The binder covers a patch of helices and loops on a LysR family transcriptional regulator from Alphaproteobacteria. Positively charged arginines and a lysine share this surface with greasy methionines and with glycines, which leave the backbone exposed.

The target sequence: MSKYPATSVRIDLDETRRLGPGKIRLLELIVEKGSIAAAARGMGMSYRRAWLLTEEVNALFGAPLVSANAGGAKGGAAAVSALGREIVKSYRDVERAASELVEQRIVALVQGAGNQRSSIDTDLSKQ

The starting design, a 63-residue minibinder: MKVYWLVVTKENREPRIIEAYEDDEEKLKAQGNILVAESKSLSDILFLREMYLNGEILPDKPQ

Structure prediction before any mutation:
């Protein structure tokens, strides 16, 4: 499968609280790497910015999704709660389902539109 | 030393990427920029730009 068309999902929990692929990626990296600092490096984000983002993530659902402890000189260990892991799984399930519908219902339209637009190399003066 | 800065202005909320030094934060602010993020990696700053456009991160506020 090509990487395109690609489906991105944003869930607006209210006017200011948003859950999208960026916050989900942060949570996934914390699970994988065990610290906010390492997750930040995986996203190319400063530690300060990642810390602020985890505070925002922890405000989304009325319970902390990320816990972090001072782990010593190298920065603290971090973990994602059971709720946080379920949110990540649910988000990726929704994203996958939407992508499947795009493949089933929209791909022919996108591929056809793209192919028709690609015919711009036709030389009308010689045809 | 050199990094990519993601910035907006009060007049133009469309984000821009500026290559500058890590310690240019105050210089960028003096030019009227509001800082959103910084990264040494172009691919990473582009992802952070998408996060901003998606409303997942906000510009820094002066405190």
């Amino acid at each position: 499968m090509s990487k395109y068309p690609a489906t991105s999902v944003r869930i607006d929990l209210d006017e200011t609280r948003r859950l999208g692929p960026g916050k989900i990626r942060l949570l996934e990296l914390i699970v994988e790497k065990g610290s906010i600092a390492a997750a930040a490096r995986g996203m190319g984000m400063s530690y300060r910015r990642a810390w602020l983002l985890t505070e925002e993530v922890n405000a989304l659902f009325g319970a902390p999704l990320v816990s972090a402890n001072a782990g010593g000189a190298k920065g603290g260990a971090a973990a994602v709660s059971a709720l946080g892991r379920e949110i990540v799984k649910s988000y990726r399930d929704v994203e996958r389902a939407a992508s499947e519908l795009v493949e089933q219902r929209i791909v022919a339209l996108v591929q056809g539109a793209g192919n028709q637009r690609s015919s711009i190399d036709t030389d009308l003066s010689k045809q | 030393m050199k990094v990519y800065w993601l910035v907006v202005t009060k007049e133009n909320r469309e984000p821009r990427i500026i290559e500058a030094y890590e310690d240019d934060e105050e210089k960028l602010k003096a030019q009227g920029n509001i800082l959103v993020a910084e990264s040494k990696s172009l691919s990473d700053i582009l992802f952070l730009r998408e996060m901003y456009l998606n409303g997942e991160i906000l510009p820094d506020k002066p405190q």

Every structure and binding effect described here is computed, not measured.

The binder meets the target with its third strand, its second helix and the loop after that helix. Each variant is made from the best design so far and compared with it. Swaps are always in the binder, and the target's residues are marked as such.

Do E56N and D60N together make the binder bind the target better?

Prediction: No, it binds worse. Loop residue Glu56 lies against target Gly20, Gly22 and Lys23 and hydrogen-bonds to their backbone, while Asp60 forms salt bridges with target Arg48 and Arg49. The variant has no reliable pose. Removing two negative charges beside a positive surface is a plausible cause, though their shares cannot be separated.

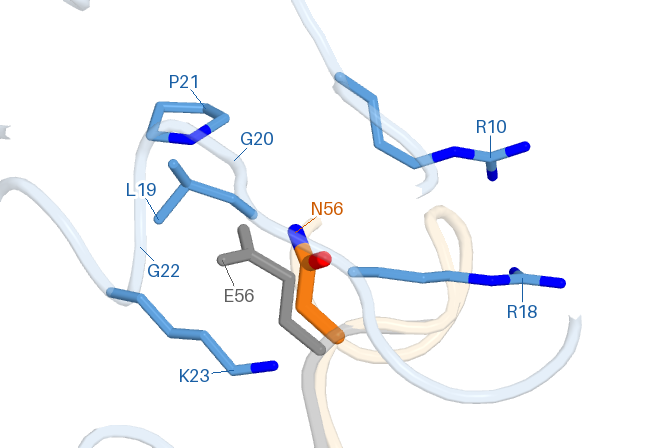
E56N near target Gly20, Gly22 and Lys23, overlaid on the earlier pose, with the old side chain gray, the new one orange and target residues blue. Here and below, any dashes link polar atoms that lie close in one sampled model; only those that persist from model to model count as bonds in the text.

Might G55W with E56Q make this a weaker binder?

Prediction: Yes, a weaker binder. Gly55 in the loop only grazes target Arg18, and the variant cannot be placed with confidence. Tryptophan may crowd the loop or restrict its bending, while glutamine keeps the length of Glu56 but drops its charge.

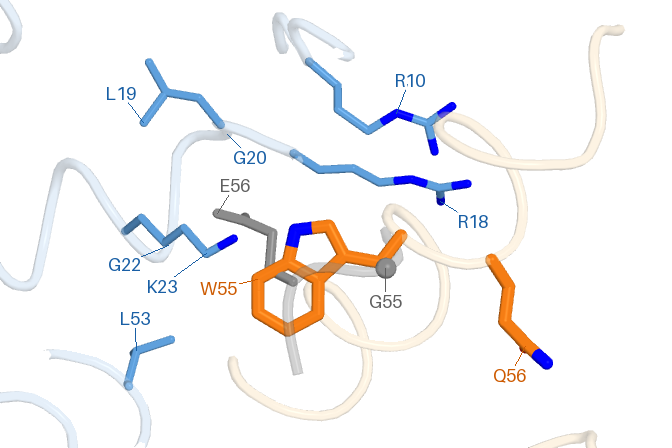
G55W and E56Q on the earlier pose, near target Arg18, Gly20 and Lys23.

Does the D44M variant gain or lose affinity for the target?

Prediction: It loses affinity. Asp44, on the second helix, rests against target Met43 and Gly44. Methionine might seem a good neighbor for another methionine, yet no dependable pose emerges. This swap alone is unfavorable in the starting design, and the contacts do not say why.

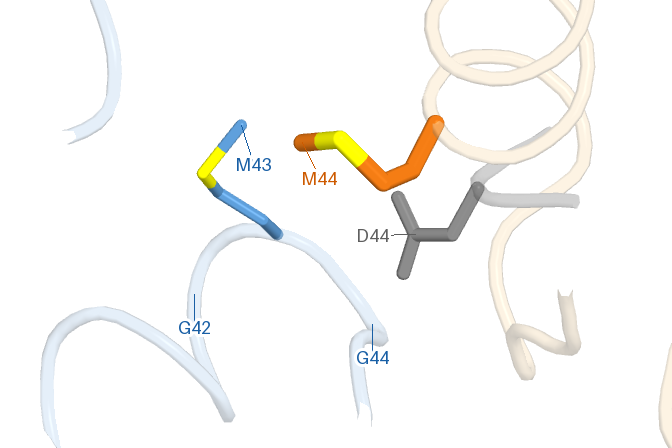
D44M beside target Gly42, Met43 and Gly44.

What is the binding consequence of A37R with E38P?

Prediction: Binding is about unaltered, so neither swap is kept. In the third strand, Ala37 skims target Arg49 and Glu38 hydrogen-bonds to target Ser46. Afterwards the pose shifts. Arg37 forms a salt bridge with the target's Glu56 but sits near the like charge of target Arg49, and Pro38 makes a backbone hydrogen bond to that arginine. Ser43 and Asp44 gain hydrogen bonds, while Val36 loses one and Leu48 leaves target Met45. Gains and losses appear to cancel.

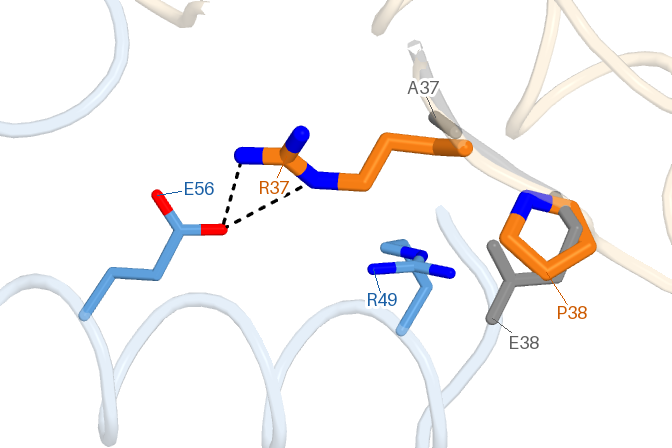
A37R and E38P near target Arg49 and Glu56, with the old binder laid onto the new pose.

With M51T and N54Q, is the result a stronger or weaker binder?

Prediction: Weaker. On the second helix, Met51 nestles against target Gly22, Met43 and Leu53, and Asn54 leans on target Arg10. The variant's placement is uncertain. Threonine is probably too short to fill the methionine's greasy space, although the longer glutamine could also contribute.

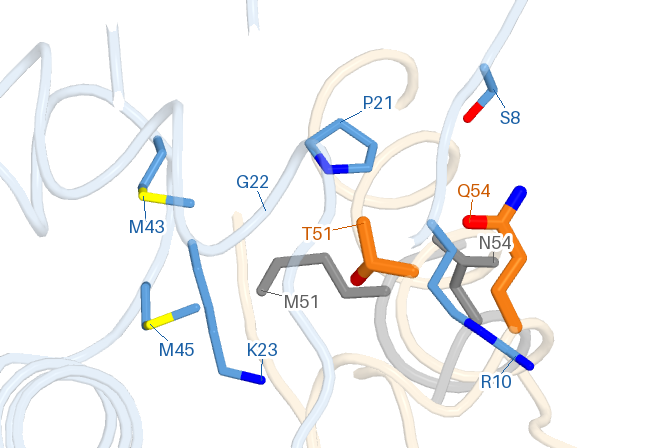
M51T and N54Q near target Arg10, Gly22 and Met43.

Does F47H with E56V improve binding?

Prediction: No, binding goes down. Phe47, on the second helix, covers target Gly22 and Met43, and histidine offers a smaller, more polar ring. Valine's side chain cannot make the hydrogen bonds of Glu56. That loss may be enough, but with two swaps and no trustworthy pose the cause stays open.

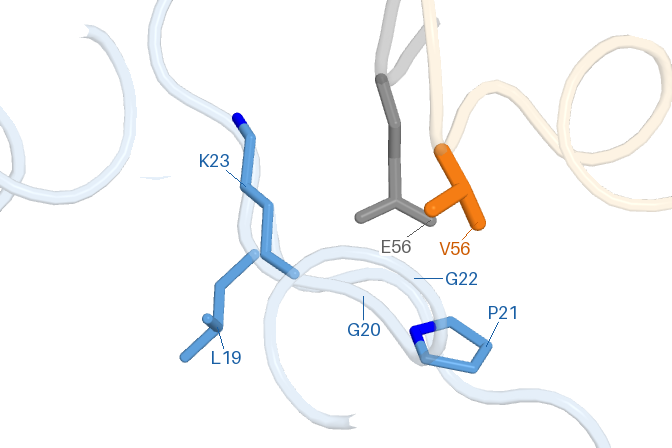
E56V beside target Gly20, Gly22 and Lys23.

Could S39T with D60Q weaken binding?

Prediction: Yes, binding weakens. Ser39, in the third strand, hydrogen-bonds to the backbone of target Gly44, and threonine keeps the hydroxyl while adding bulk. Glutamine lacks the charge that pairs Asp60 with target Arg48 and Arg49. No clear pose is found, and both variants that neutralize Asp60 have now fallen behind, each with a second swap.

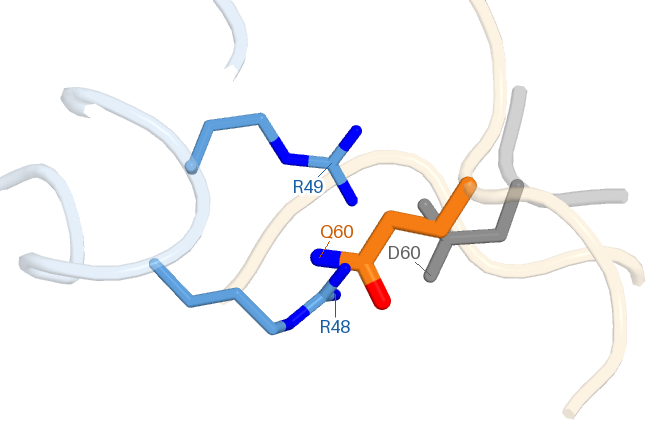
D60Q on the earlier pose, facing target Arg48 and Arg49.

Is affinity gained or lost with N54F and E56D?

Prediction: It is lost. Phenylalanine puts a large ring where Asn54 meets target Arg10. Aspartate keeps the charge of Glu56 but is one carbon shorter, so it may not reach the backbone around target Gly22. The variant settles into no convincing pose, so the ring could equally be responsible.

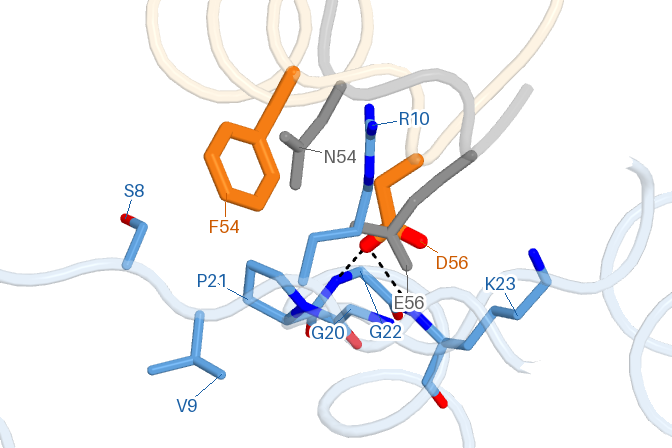
N54F and E56D near target Arg10, Gly22 and Lys23.

How would you sum up the effect of A37V with E38K?

Prediction: Reduced binding. Valine enlarges Ala37 at the edge of target Arg49, and lysine reverses the charge of Glu38, the partner of target Ser46. The pair may fit poorly at this spot, but without a reliable pose neither swap can be singled out.

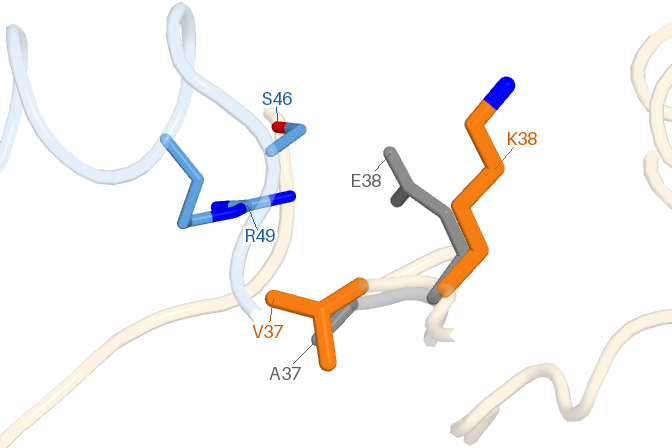
A37V and E38K on the earlier pose, near target Ser46 and Arg49.

Would you call the N54D and G55A variant stronger or weaker?

Prediction: Weaker. An acid in place of Asn54 looks like a natural partner for target Arg10, yet the binder's position becomes uncertain. Both replacements of Gly55 have now come with a predicted loss, which suggests, without proving it, that the loop needs glycine's flexibility just after the helix.

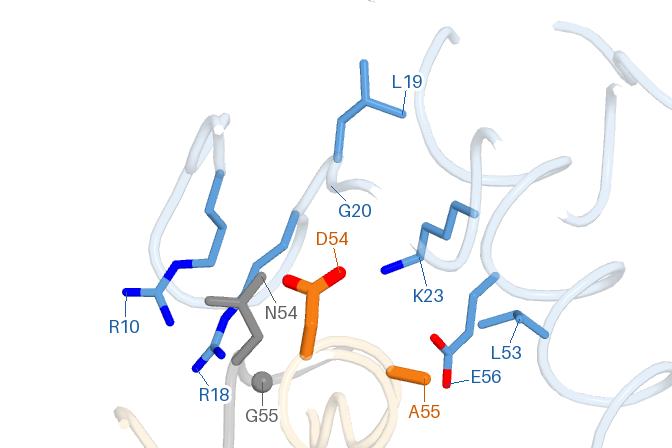
N54D and G55A near target Arg10 and Arg18.

Do E38K and F47D make the binder bind better?

Prediction: Yes, binding goes up, and this becomes the best design so far. The pose shifts. Where Glu38 bonded to target Ser46, Lys38 lies along target Met43 and Gly44, with a backbone-to-backbone hydrogen bond to Met43. Where Phe47 covered target Gly22 and Met43, Asp47 sits against target Gly20 and Pro21 and hydrogen-bonds to the backbone of Gly22. A small acid suits exposed backbone NH groups, which a phenyl ring cannot engage in the same way.

Elsewhere, Leu35 gains a backbone hydrogen bond to target Arg49, and Leu42 and Ser43 reach target Tyr4 and Ser8. Asp44, Leu48 and Met51 each give up a contact. E38K fared badly alongside A37V, so its effect may depend on its partner, and the credit here goes to the pair.

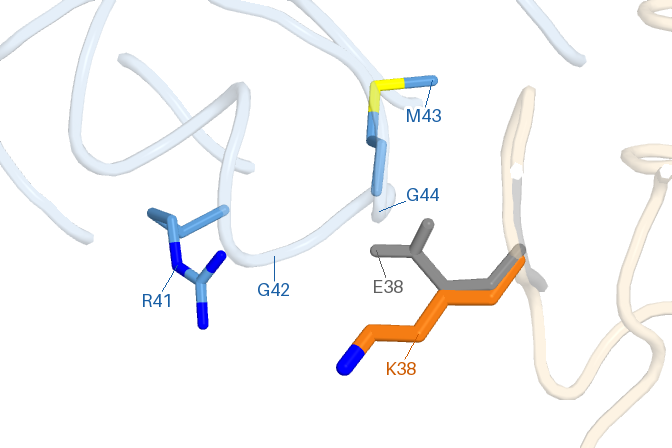
E38K beside target Met43 and Gly44, with the old binder laid onto the new pose.

Might L42Y make this a weaker binder?

Prediction: Not weaker, just about equivalent. Leu42, on the second helix, touches target Tyr4. Tyrosine keeps that contact, adds a hydrogen bond to it and also reaches target Lys3. These contacts near the end of the target chain seem to be worth little, and Leu42 stays.

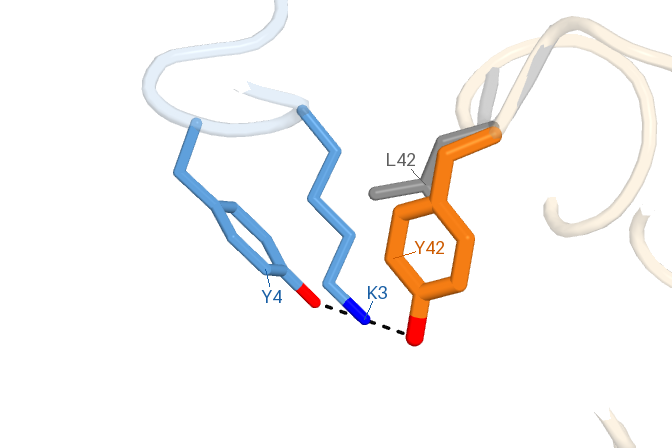
L42Y beside target Lys3 and Tyr4.

Does the I45V and D47F variant gain or lose affinity?

Prediction: It loses affinity, and its pose is unreliable. Ile45 on the second helix has no lasting contact with the target, while restoring Phe47 removes the side chain that bonds to the backbone of target Gly22. That is the likelier cause, though trimming Ile45 could disturb the binder's own packing.

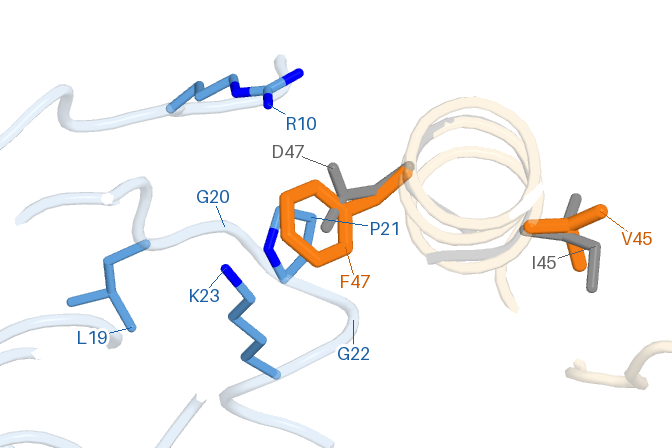
I45V and D47F on the earlier pose, with target Gly20, Pro21 and Gly22.

What is the binding consequence of D44I with L48M?

Prediction: Enhanced binding, and both swaps join the best design so far. In the shifted pose, Asp44 only brushes target Pro21, Arg25 and Arg92, whereas Ile44 rests against Pro21 and Arg25. Leu48 touches target Gly22 and Met43, and the more flexible Met48 lies against target Met43 and Met45. Ser43 loses its packing against target Ser8.

Better nonpolar fit probably explains the predicted gain, though the two swaps are not tested apart. The earlier D44M used a different side chain in a design where position 44 faced other target residues.

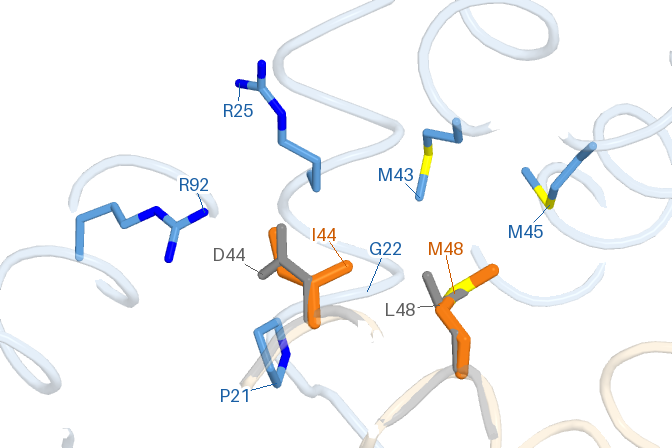
D44I and L48M near target Pro21, Arg25, Met43 and Met45.

With L42F and P59D, is the binder stronger or weaker?

Prediction: Neither; it is comparable to before, and the swaps are dropped. Leu42 by now only grazes target Tyr4, and phenylalanine makes fuller contact. In the loop, Pro59 skims target Arg49, whereas Asp59 makes a backbone hydrogen bond to target Arg48, and Asp60 settles against target Arg49. Again, added contacts bring no clear predicted benefit.

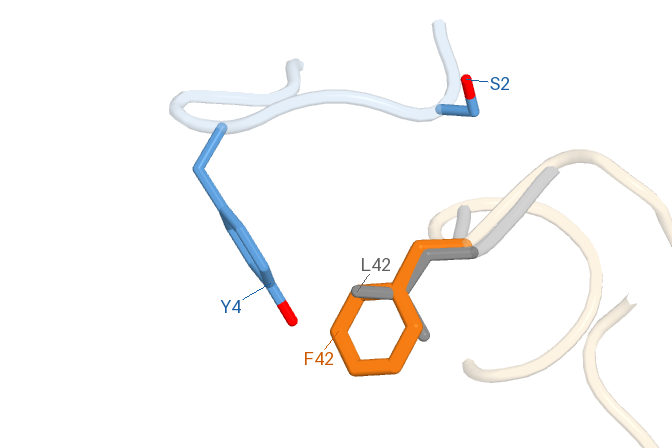
L42F beside target Ser2 and Tyr4.

Does L58T make the binder bind better?

Prediction: Yes, binding goes up, giving a new best design so far. Loop residue Leu58 hardly meets target Arg49, and Thr58 only grazes target Arg49 and Leu52. The larger changes are around it: Ile57 gains a backbone hydrogen bond to target Arg49 as Leu35 loses one, Pro59 rests on target Leu52, and Met48 reaches target Leu53. The smaller, polar threonine probably helps indirectly, by letting the loop settle against this target helix.

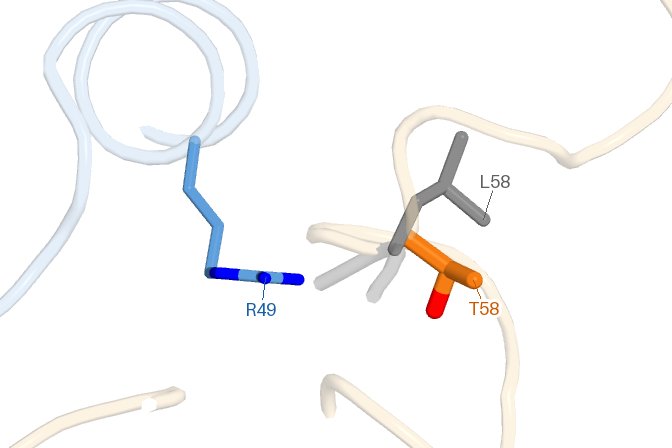
L58T near target Arg49.

Could E50M with M51R weaken binding?

Prediction: Yes, it makes a far weaker binder, with no dependable pose. On the second helix, Glu50 forms a salt bridge with target Arg10, and Met51 fits against target Gly22, Lys23 and Leu53. Methionine cannot make that bridge, and arginine brings positive charge into a largely greasy spot beside a lysine. Either change could be costly.

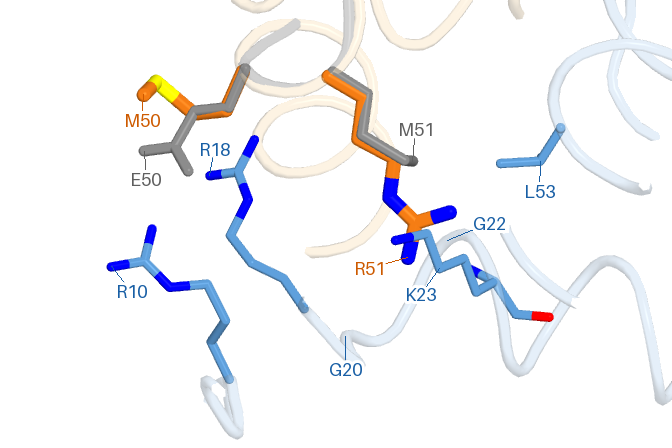
E50M and M51R on the earlier pose, near target Arg10, Lys23 and Leu53.

Is affinity gained or lost with L35Q and D47V?

Prediction: Much of it is lost, and the variant cannot be placed reliably. Leu35, in the third strand, lies at the fringe of target Gly44 and Arg49. Valine, like phenylalanine before it, cannot replace the hydrogen bond from Asp47 to target Gly22. That shared loss points toward position 47, although the polar Gln35 may also unsettle the strand.

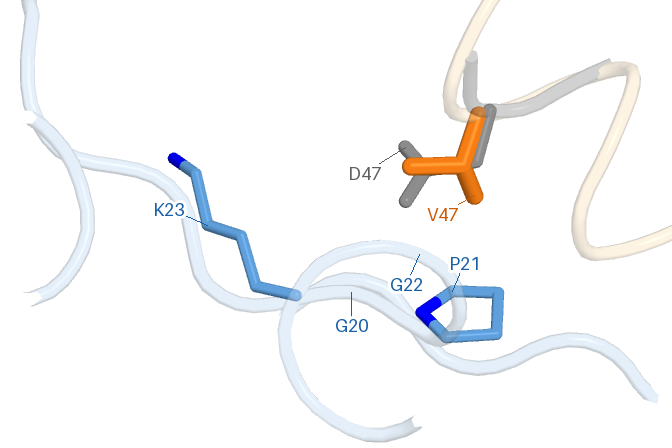
D47V on the earlier pose, beside target Gly20, Pro21 and Gly22.

How would you sum up the effect of K38Y with S43A?

Prediction: Greatly reduced binding. Tyr38 keeps the contacts of Lys38 with target Met43 and Gly44, adds target Gly42 and hydrogen-bonds to the backbone of target Arg41. On the second helix, Ala43 lacks the hydroxyl that bonds Ser43 to target Ser8. Pro59 also leaves target Leu52, while Leu35 regains its bond to target Arg49. The lost contacts may matter, but they do not readily explain so large a drop.

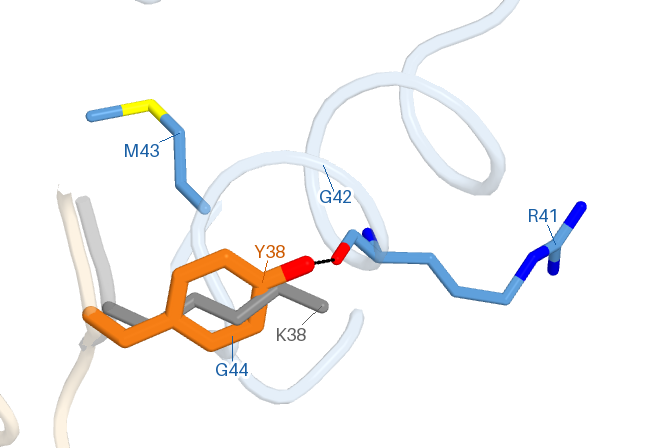
K38Y beside target Arg41, Gly42, Met43 and Gly44.

The best design overall carries E38K, D44I, F47D, L48M and L58T. It has a confidently modelled interface and is predicted to bind far better than the starting design.

Its sequence: MKVYWLVVTKENREPRIIEAYEDDEEKLKAQGNILVAKSKSLSIILDMREMYLNGEITPDKPQ

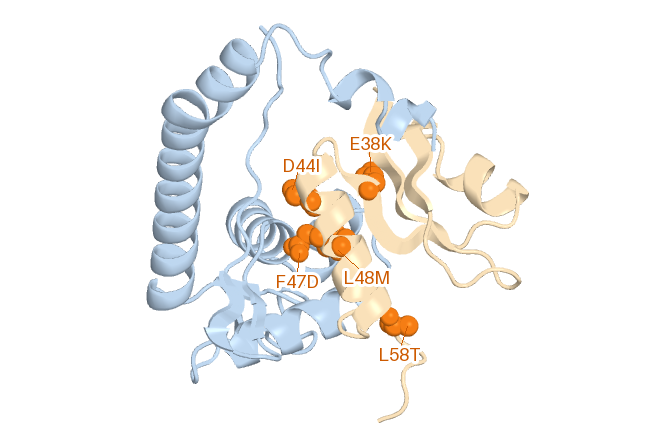
The final complex, with the target pale blue, the binder pale orange and the side chains that differ from the start as orange spheres.

For this target, the predictions favor a second helix that combines nonpolar packing with a few well-placed polar groups. Ile44 covers target Pro21 and Arg25, Met48 meets target Met43, Met45 and Leu53, and Met51 fits against target Gly22, Lys23 and Leu53. Among them, a small acid at 47 engages the backbone of target Gly22, an acid at 50 pairs with target Arg10, and the hydroxyl of Ser43 bonds to target Ser8.

On either side, the models favor backbone hydrogen bonds, from Lys38 to target Met43 and from Ile57 to target Arg49. Val36 also rests on target Arg49, and Pro59 on target Arg48 and Leu52, with threonine preferred to leucine at 58. The binder's Glu56 ends up in a salt bridge with target Lys23, despite lying near the target's own Glu56, and every variant that replaces it is predicted to bind worse.

The predictions argue against a nonpolar side chain at 47 in the final pose, a short or charged one at 51, replacing Gly55, removing the acids at 50, 56 or 60, and combining Tyr38 with Ala43. These warnings come from paired swaps, so each is tentative for any single position. Aromatic rings at 42 add contacts without a clear predicted gain.